Engineer: The target is a bacterial methylated-DNA-[protein]-cysteine S-methyltransferase DNA binding domain-containing protein: MSIESSPVPLNKTARIEAIIALIPAGRVVSYGQVADLAGLPGRARLVGKVLRETDKVLPWHRVLGAAGTISLPKGSPSFAEQTGRLQREGVVVIGGRVRMKEWQWQPDLAELLFLLPF

The starting nanobody, numbered sequentially, is: EVQLVESGGGLVQAGGSLRLSCAASGFTLSRYIVDWYRQAPGKQRVVVASIINPGNTFYSNSVKGRFTISRDNAKNTVYLQMNSLKPEDTAVYYCAATPSKPTSGGSTLYWGQGTQVTVSS

Here is the predicted structure of the unmutated complex.
């Protein structure tokens, strides 16, 4: 029943970081989906906090709001960077939004559990 | 002093290989997303490969399957292995390091000076 497969359970931050590190180029996830995959349902805001505070280099640009929205202020340098990185990877971004039905990461859960340290 | 320096360019015949290096000094490259760009004569600079964390790479369609980006944190260096080179790969190749967080609007994106790659037919 447990999602954890590691001999030593990881803390919530490390689990979130591990999930984000696995998002492939050209795919996107919502904050809620990251939380669900990390075994932390309902903790989408914690995912945002982890991304703001992490010292790891992660594909932060692949994490979006539930409606496929870039949550950063339009016109900001960070909004432009996220948009540009998604577009380089082939993701269609229109009006700061990605069609999640088309671009959402759909990992094979068996393979994901095999790759996770938790 | 902060520097990002490309090397390994040169003249090679079509079908050949080159390995480009992107070495950082004055900062820790492993904390950055690293992109390789190229700019062919008269064209815009375009990204060809990116590396974020181990196993998380991106390649443009024009180089996928022929180029491999890799990171050696102990040497503070990122590489671009270029195989099966074509004349269309002729360009100045640049590496760029971008902060790992979107809130680094005041952080300088570091660019190297570029290294010329020329592929003769």
């Amino acid at each position: 029943m447990s999602i954890e497969s590691s001999p030593v359970p990881l803390n919530k931050t490390a689990r979130i970081e591990a999930i984000i590190a696995l998002i492939p180029a050209g795919r996107v996830v919502s904050y809620g989906q990251v939380a669900d995959l990390a075994g932390l349902p309902g903790r989408a805001r914690l995912v945002g906090k982890v991304l703001r505070e992490t010292d790891k280099v992660l594909p932060w640009h692949r994490v979006l709001g539930a409606a496929g929205t870039i949550s950063l202020p339009k016109g900001s340098p960070s909004f432009a960077e996220q948009t540009g990185r998604l577009q380089r990877e082939g993701v269609v971004v229109i009006g700061g939004r990605v069609r999640m039905k088309e671009w959402q990461w759909q990992p094979d859960l068996a393979e994901l559990l095999f790759l996770l340290p938790f | 002093e902060v520097q990002l320096v490309e090397s390994g360019g040169g003249l090679v015949q079509a079908g050949g290989s080159l390995r480009l290096s992107c070495a950082a000094s004055g900062f820790t490259l492993s904390r950055y997303i690293v992109d390789w760009y190229r700019q062919a004569p008269g064209k815009q600079r375009v990204v060809v490969a990116s590396i974020i964390n181990p196993g998380n790479t991106f390649y443009s369609n024009s180089v996928k399957g022929r180029f491999t980006i890799s990171r050696d944190n102990a040497k503070n260096t990122v590489y671009l292995q270029m195989n099966s080179l074509k004349p269309e790969d002729t360009a100045v190749y640049y590496c760029a390091a971008t902060p790992s967080k979107p809130t680094s609007g005041g952080s300088t994106l570091y660019w190297g000076q570029g290294t010329q790659v020329t592929v003769s037919s």

Analyst: All structures and binding effects here are computed, not measured.

Engineer: What do the binder changes R31→K in CDR1 and N53→Y in CDR2 do?

Analyst: They are predicted to be severely damaging. No reliable pose emerges. Originally, R31 grazes target D55 and V57, while N53 rests against target A21 and hydrogen-bonds to its backbone. This round cannot separate the changes.

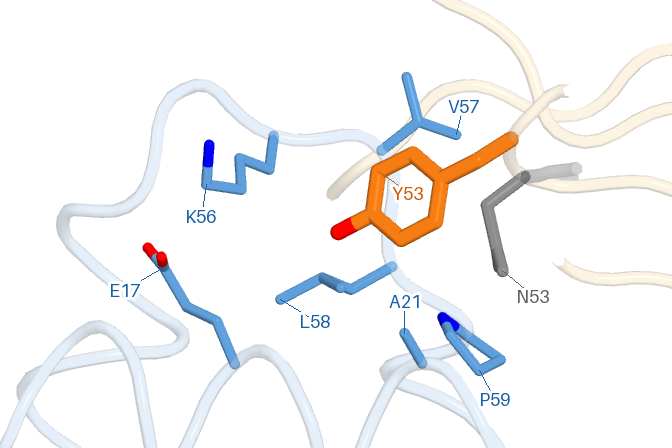
N53→Y near target A21 and P59, with the old side chain gray, the new orange and target residues blue. Only one of the repeated predictions is pictured each time, with dashes for its possible hydrogen bonds; the text counts only contacts that most of the models share.

Engineer: What about I52→V in CDR2 with G105→D in CDR3?

Analyst: The predicted effect is positive, and this becomes the incumbent. The smaller valine keeps isoleucine's hydrophobic contacts with target V57, L58 and P59, and binder P102 gains contact with target L72. Position 105 has no lasting contact either way. Neither change earns sole credit.

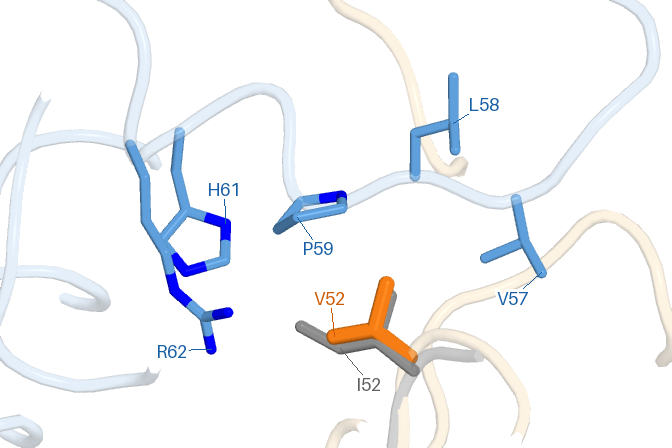
I52→V beside target V57, L58 and P59.

Engineer: And R31→I with D35→W, both in CDR1?

Analyst: The predicted effect is strongly negative, with no dependable pose. R31 is peripheral, but D35 forms a salt bridge with target R85. Replacing that charge with a bulky ring is the likelier cause.

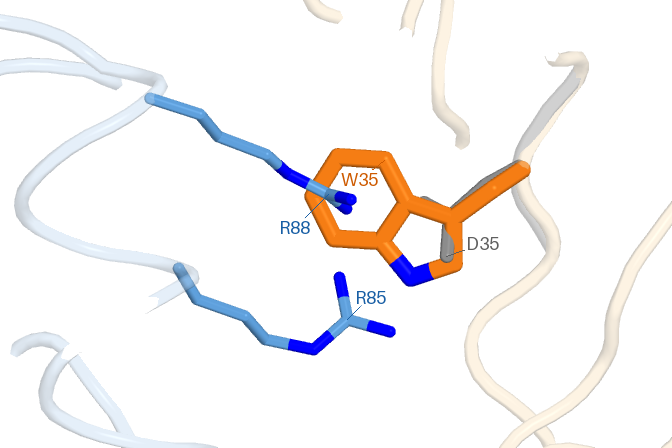
D35→W overlaid on the incumbent's pose, with target R85 and R88.

Engineer: How does S100→L in CDR3 fare?

Analyst: It is predicted to be very damaging, leaving the pose uncertain. Serine touches target V57 and makes backbone-mediated hydrogen bonds with target K56 and W60. Leucine lacks the hydroxyl and may be too large.

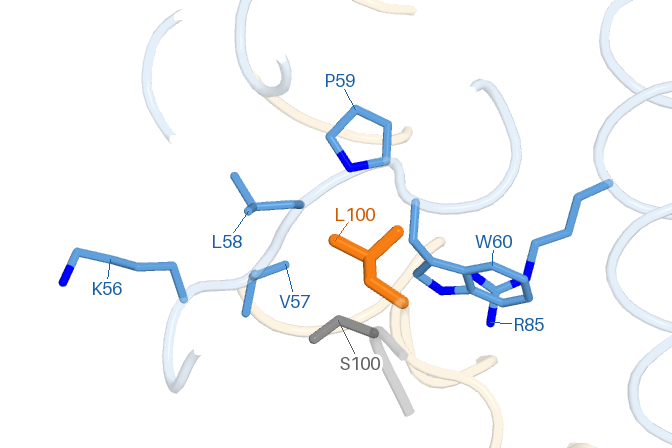
S100→L near target K56, V57 and W60.

Engineer: What of N56→D in CDR2 with T103→Q in CDR3?

Analyst: Their predicted effect is negative. Aspartate makes a salt bridge with target R62, but cannot donate asparagine's hydrogen bonds to the target backbone at A21 and I23. Binder N53 and F58 also release target A21 and A25, respectively, and position 103 loses a faint contact with target S78. The salt bridge apparently cannot compensate.

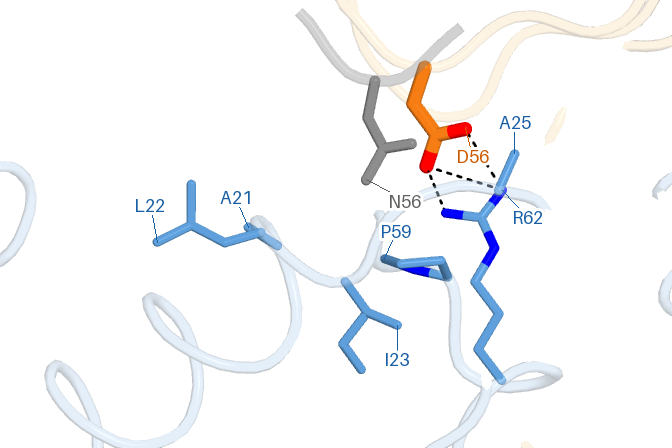
N56→D near target A21, I23 and R62.

Engineer: And N53→Y alone?

Analyst: It too is predicted to be severely damaging. The binder has no convincing placement even with R31 intact. Asparagine's compact amide probably fits against the backbone of target A21 where an aromatic ring cannot.

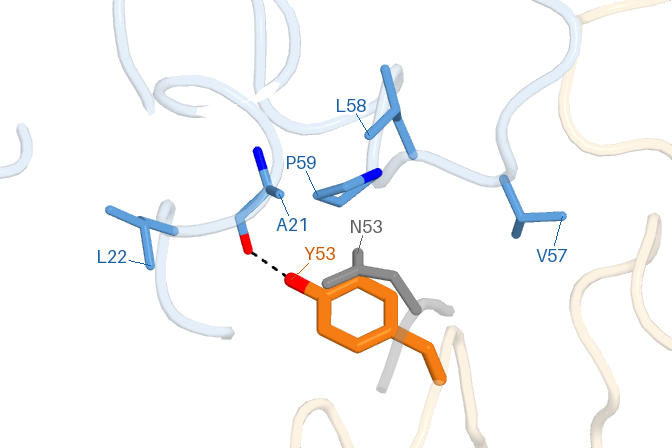
N53→Y beside target A21, L22 and P59.

Engineer: What happens with S100→F and P102→K in CDR3?

Analyst: The predicted effect is sharply negative, and no pose is trustworthy. The pair removes serine's hydroxyl and a proline that lies against target W60 and L72. Added bulk, added charge or a looser loop could each contribute.

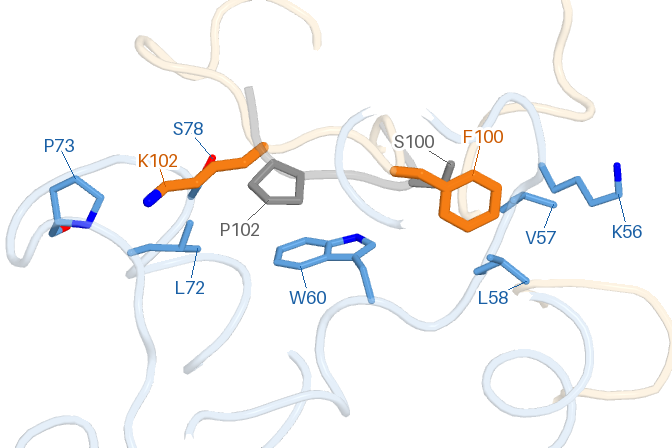
S100→F and P102→K overlaid on the incumbent's pose, near target K56, W60 and L72.

Engineer: How about the neighboring P99→A?

Analyst: It is predicted to be tolerated, with essentially no difference, so the incumbent stays. Proline only brushes target W60 and E81, and alanine still brushes W60. Binder K101 loses a hydrogen bond to the backbone of target R52 at no evident cost.

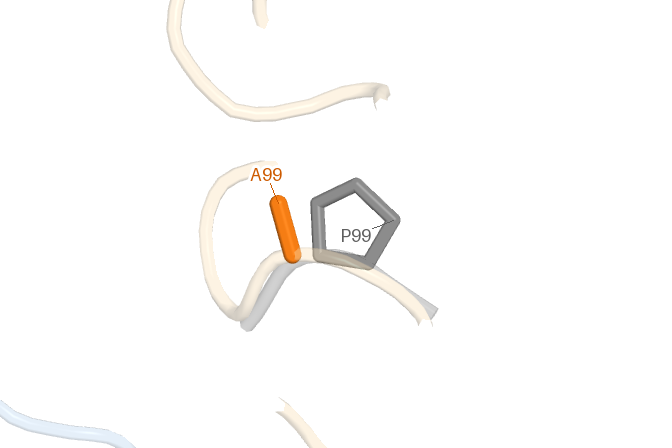
P99→A, with no target residue close enough to draw.

Engineer: What does D35→Y do?

Analyst: This single change is predicted to be highly damaging. No credible pose remains. Tyrosine cannot keep the salt bridge with target R85, suggesting that aspartate's charge, small size or both matter.

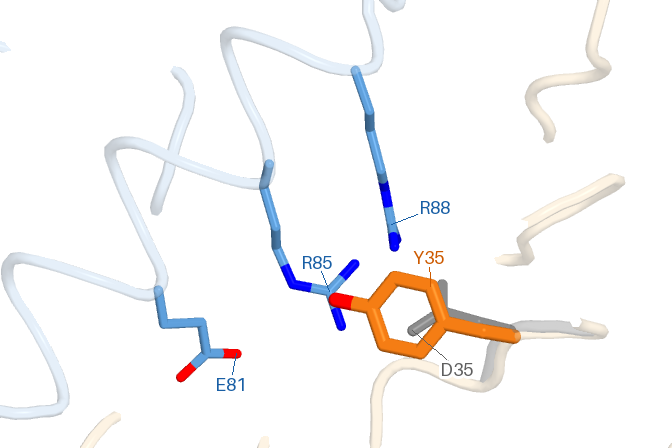
D35→Y overlaid on the incumbent's pose, with target E81, R85 and R88.

Engineer: And P99→M?

Analyst: Methionine is predicted to be advantageous and joins the incumbent. It has no persistent target contact itself. Binder S100 now nestles against target W60, hydrogen-bonding to it and to target E81, while binder S100 and P102 release target V57 and L72, respectively. The loop may resettle, though the contacts do not explain why alanine brings no similar gain.

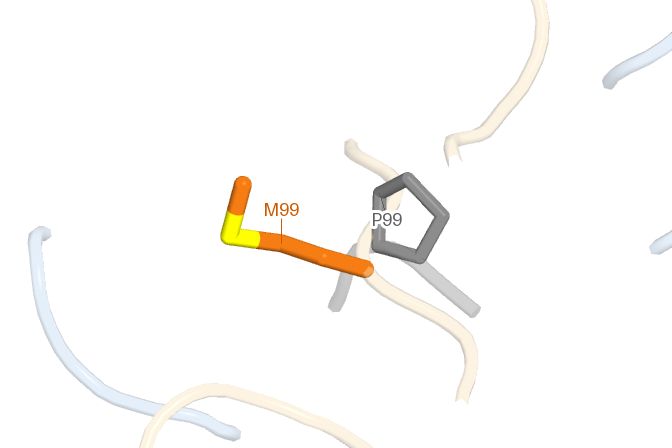
P99→M, with no target residue within drawing range.

Engineer: What about S107→I in CDR3?

Analyst: Its predicted effect is positive, and it is carried forward. Serine's hydrogen bond to target E81 gives way to packing against target P77 and E81. Binder S100 also loses its bond to E81, while binder K101 gains a backbone hydrogen bond to target S78. Covering this helix's nonpolar atoms seems to outweigh the lost bonds.

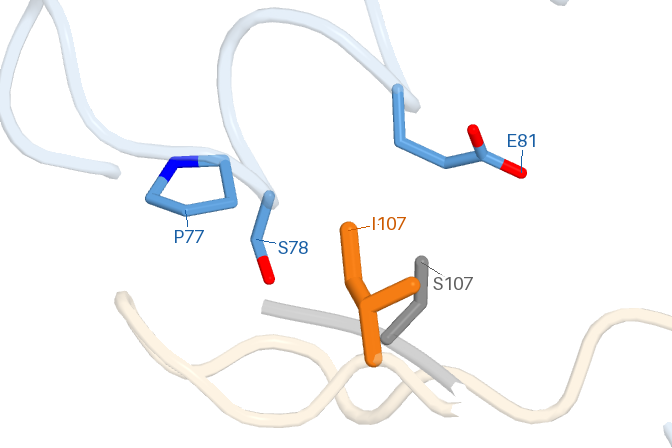
S107→I beside target P77, S78 and E81.

Engineer: How do S100→V and T103→V fare together?

Analyst: They are predicted to be very damaging. V100 still touches target W60 and V103 target R52, but their predecessors' hydrogen bonds to target W60 and S78 disappear. Binder K101 loses target S78, and binder P102 leaves target L51 and R52. New bonds from binder D105 to S78 apparently cannot offset this.

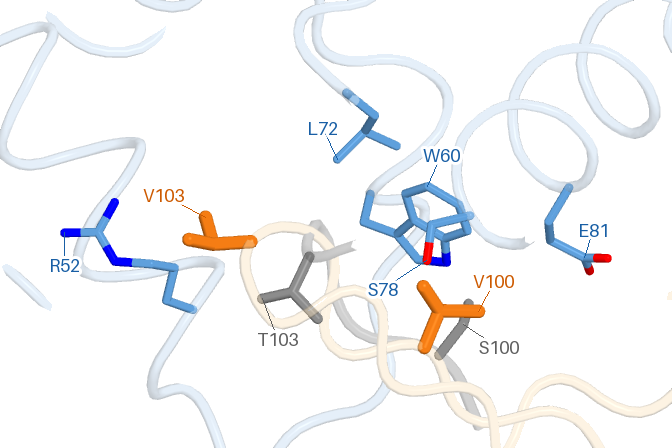
S100→V and T103→V near target R52, W60 and S78.

Engineer: What does I33→W in CDR1 bring?

Analyst: A strongly negative predicted effect. Isoleucine leans on target R85; tryptophan also reaches target V57, W60, H61, E81 and the L58 backbone. Yet binder N53 loses target A21, and binder S100 its hydrogen bond to target W60. The ring may win its contacts by displacing more valuable ones.

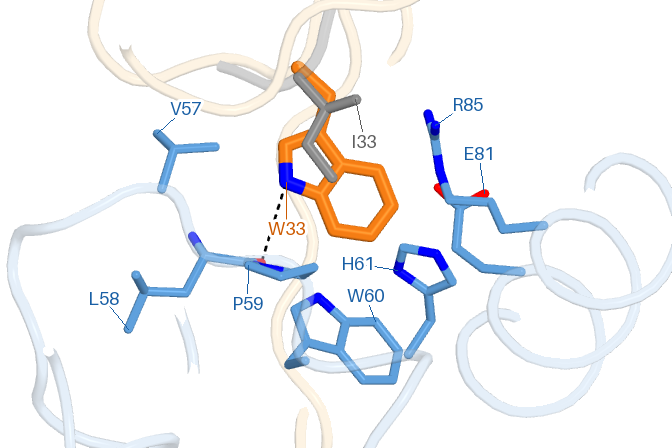
I33→W among target V57, W60, H61 and R85.

Engineer: And S100→T?

Analyst: Threonine is predicted to be damaging. It stays against target W60 but hydrogen-bonds to target S78 instead. Binder K101 and T103 lose their backbone bonds to S78, and binder S104 leaves target P73. Even one extra methyl group seems to disturb the loop.

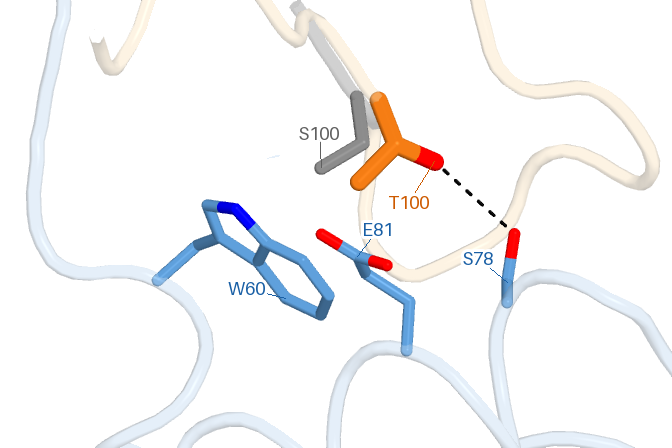
S100→T beside target W60, S78 and E81.

Engineer: What about V52→I with S100→V?

Analyst: For this pair, the predicted effect is negative. Isoleucine covers the same hydrophobic patch, but V100 lacks the hydroxyl for bonding to target W60. Binder N56, F58 and K101 also lose contacts with target I23, A25 and S78, respectively. Either change could contribute.

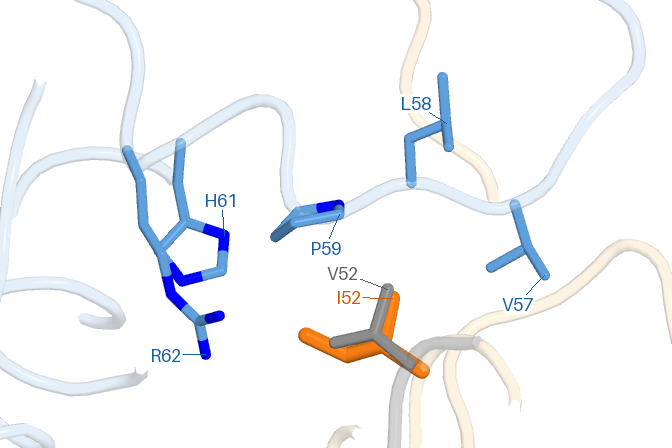
V52→I near target V57, L58 and P59.

Engineer: And V52→I with I107→S?

Analyst: Restoring these starting residues is predicted to be damaging. Position 52 keeps its partners, while serine trades packing against target P77 and E81 for a hydrogen bond to E81. Binder N56, F58 and K101 lose the same contacts as in the previous round, hinting that the shared isoleucine shifts the fit.

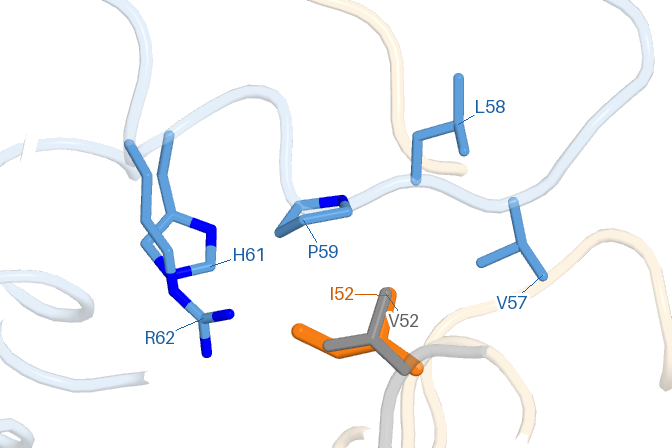
V52→I alongside target V57, P59 and R62.

Engineer: How about Y32→D with D35→Q in CDR1?

Analyst: The predicted effect is heavily negative, without a reliable pose. Y32 only skims target V57, whereas D35 pairs with target R85. Neutral glutamine cannot form that salt bridge, which fits a need for charge, although Y32→D may also matter.

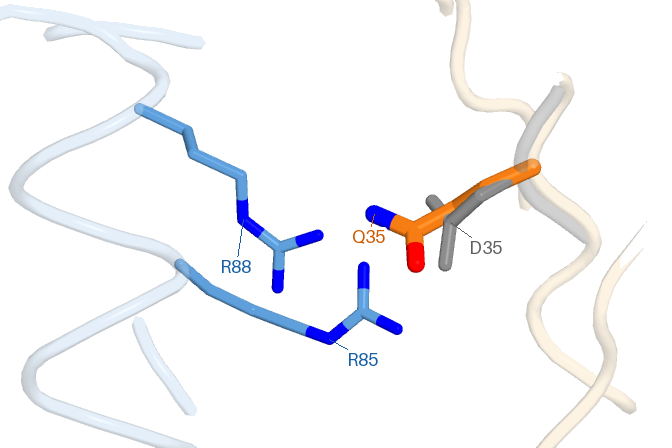
D35→Q overlaid on the incumbent's pose, with target R85 and R88.

Engineer: Which design is best overall?

Analyst: The incumbent carrying I52→V, P99→M, G105→D and S107→I, predicted to be far better than the start: EVQLVESGGGLVQAGGSLRLSCAASGFTLSRYIVDWYRQAPGKQRVVVASIVNPGNTFYSNSVKGRFTISRDNAKNTVYLQMNSLKPEDTAVYYCAATMSKPTSDGITLYWGQGTQVTVSS

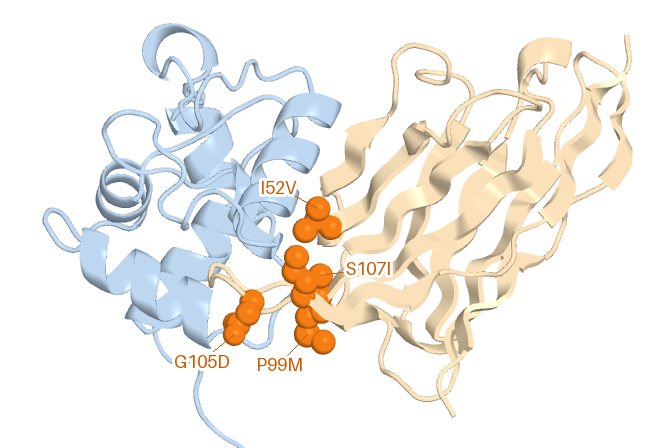
The final complex, with the target pale blue, the binder pale orange and changed side chains as orange spheres.

Engineer: What does this target want from a binder?

Analyst: The predictions favor acidic D35 and moderately sized I33 against target R85, with framework Y37 and V47 meeting target R88. In CDR2, they favor hydrophobic V52 on target V57, L58 and P59, and the amides of N53 and N56 bonding to the target backbone around A21. Aromatic binder F58 covers target A25, R88 and E89.

In CDR3, they favor small, polar S100 beside target W60 and hydrophobic I107 on target P77 and E81. Binder P102 adds packing, the K101 and T103 backbones hold target S78, and binder M99 seems to help indirectly.

They argue against enlarging binder position 100, putting large rings at 33, 35 or 53, and gaining contacts at the expense of the hydrogen bonds to target A21 and W60.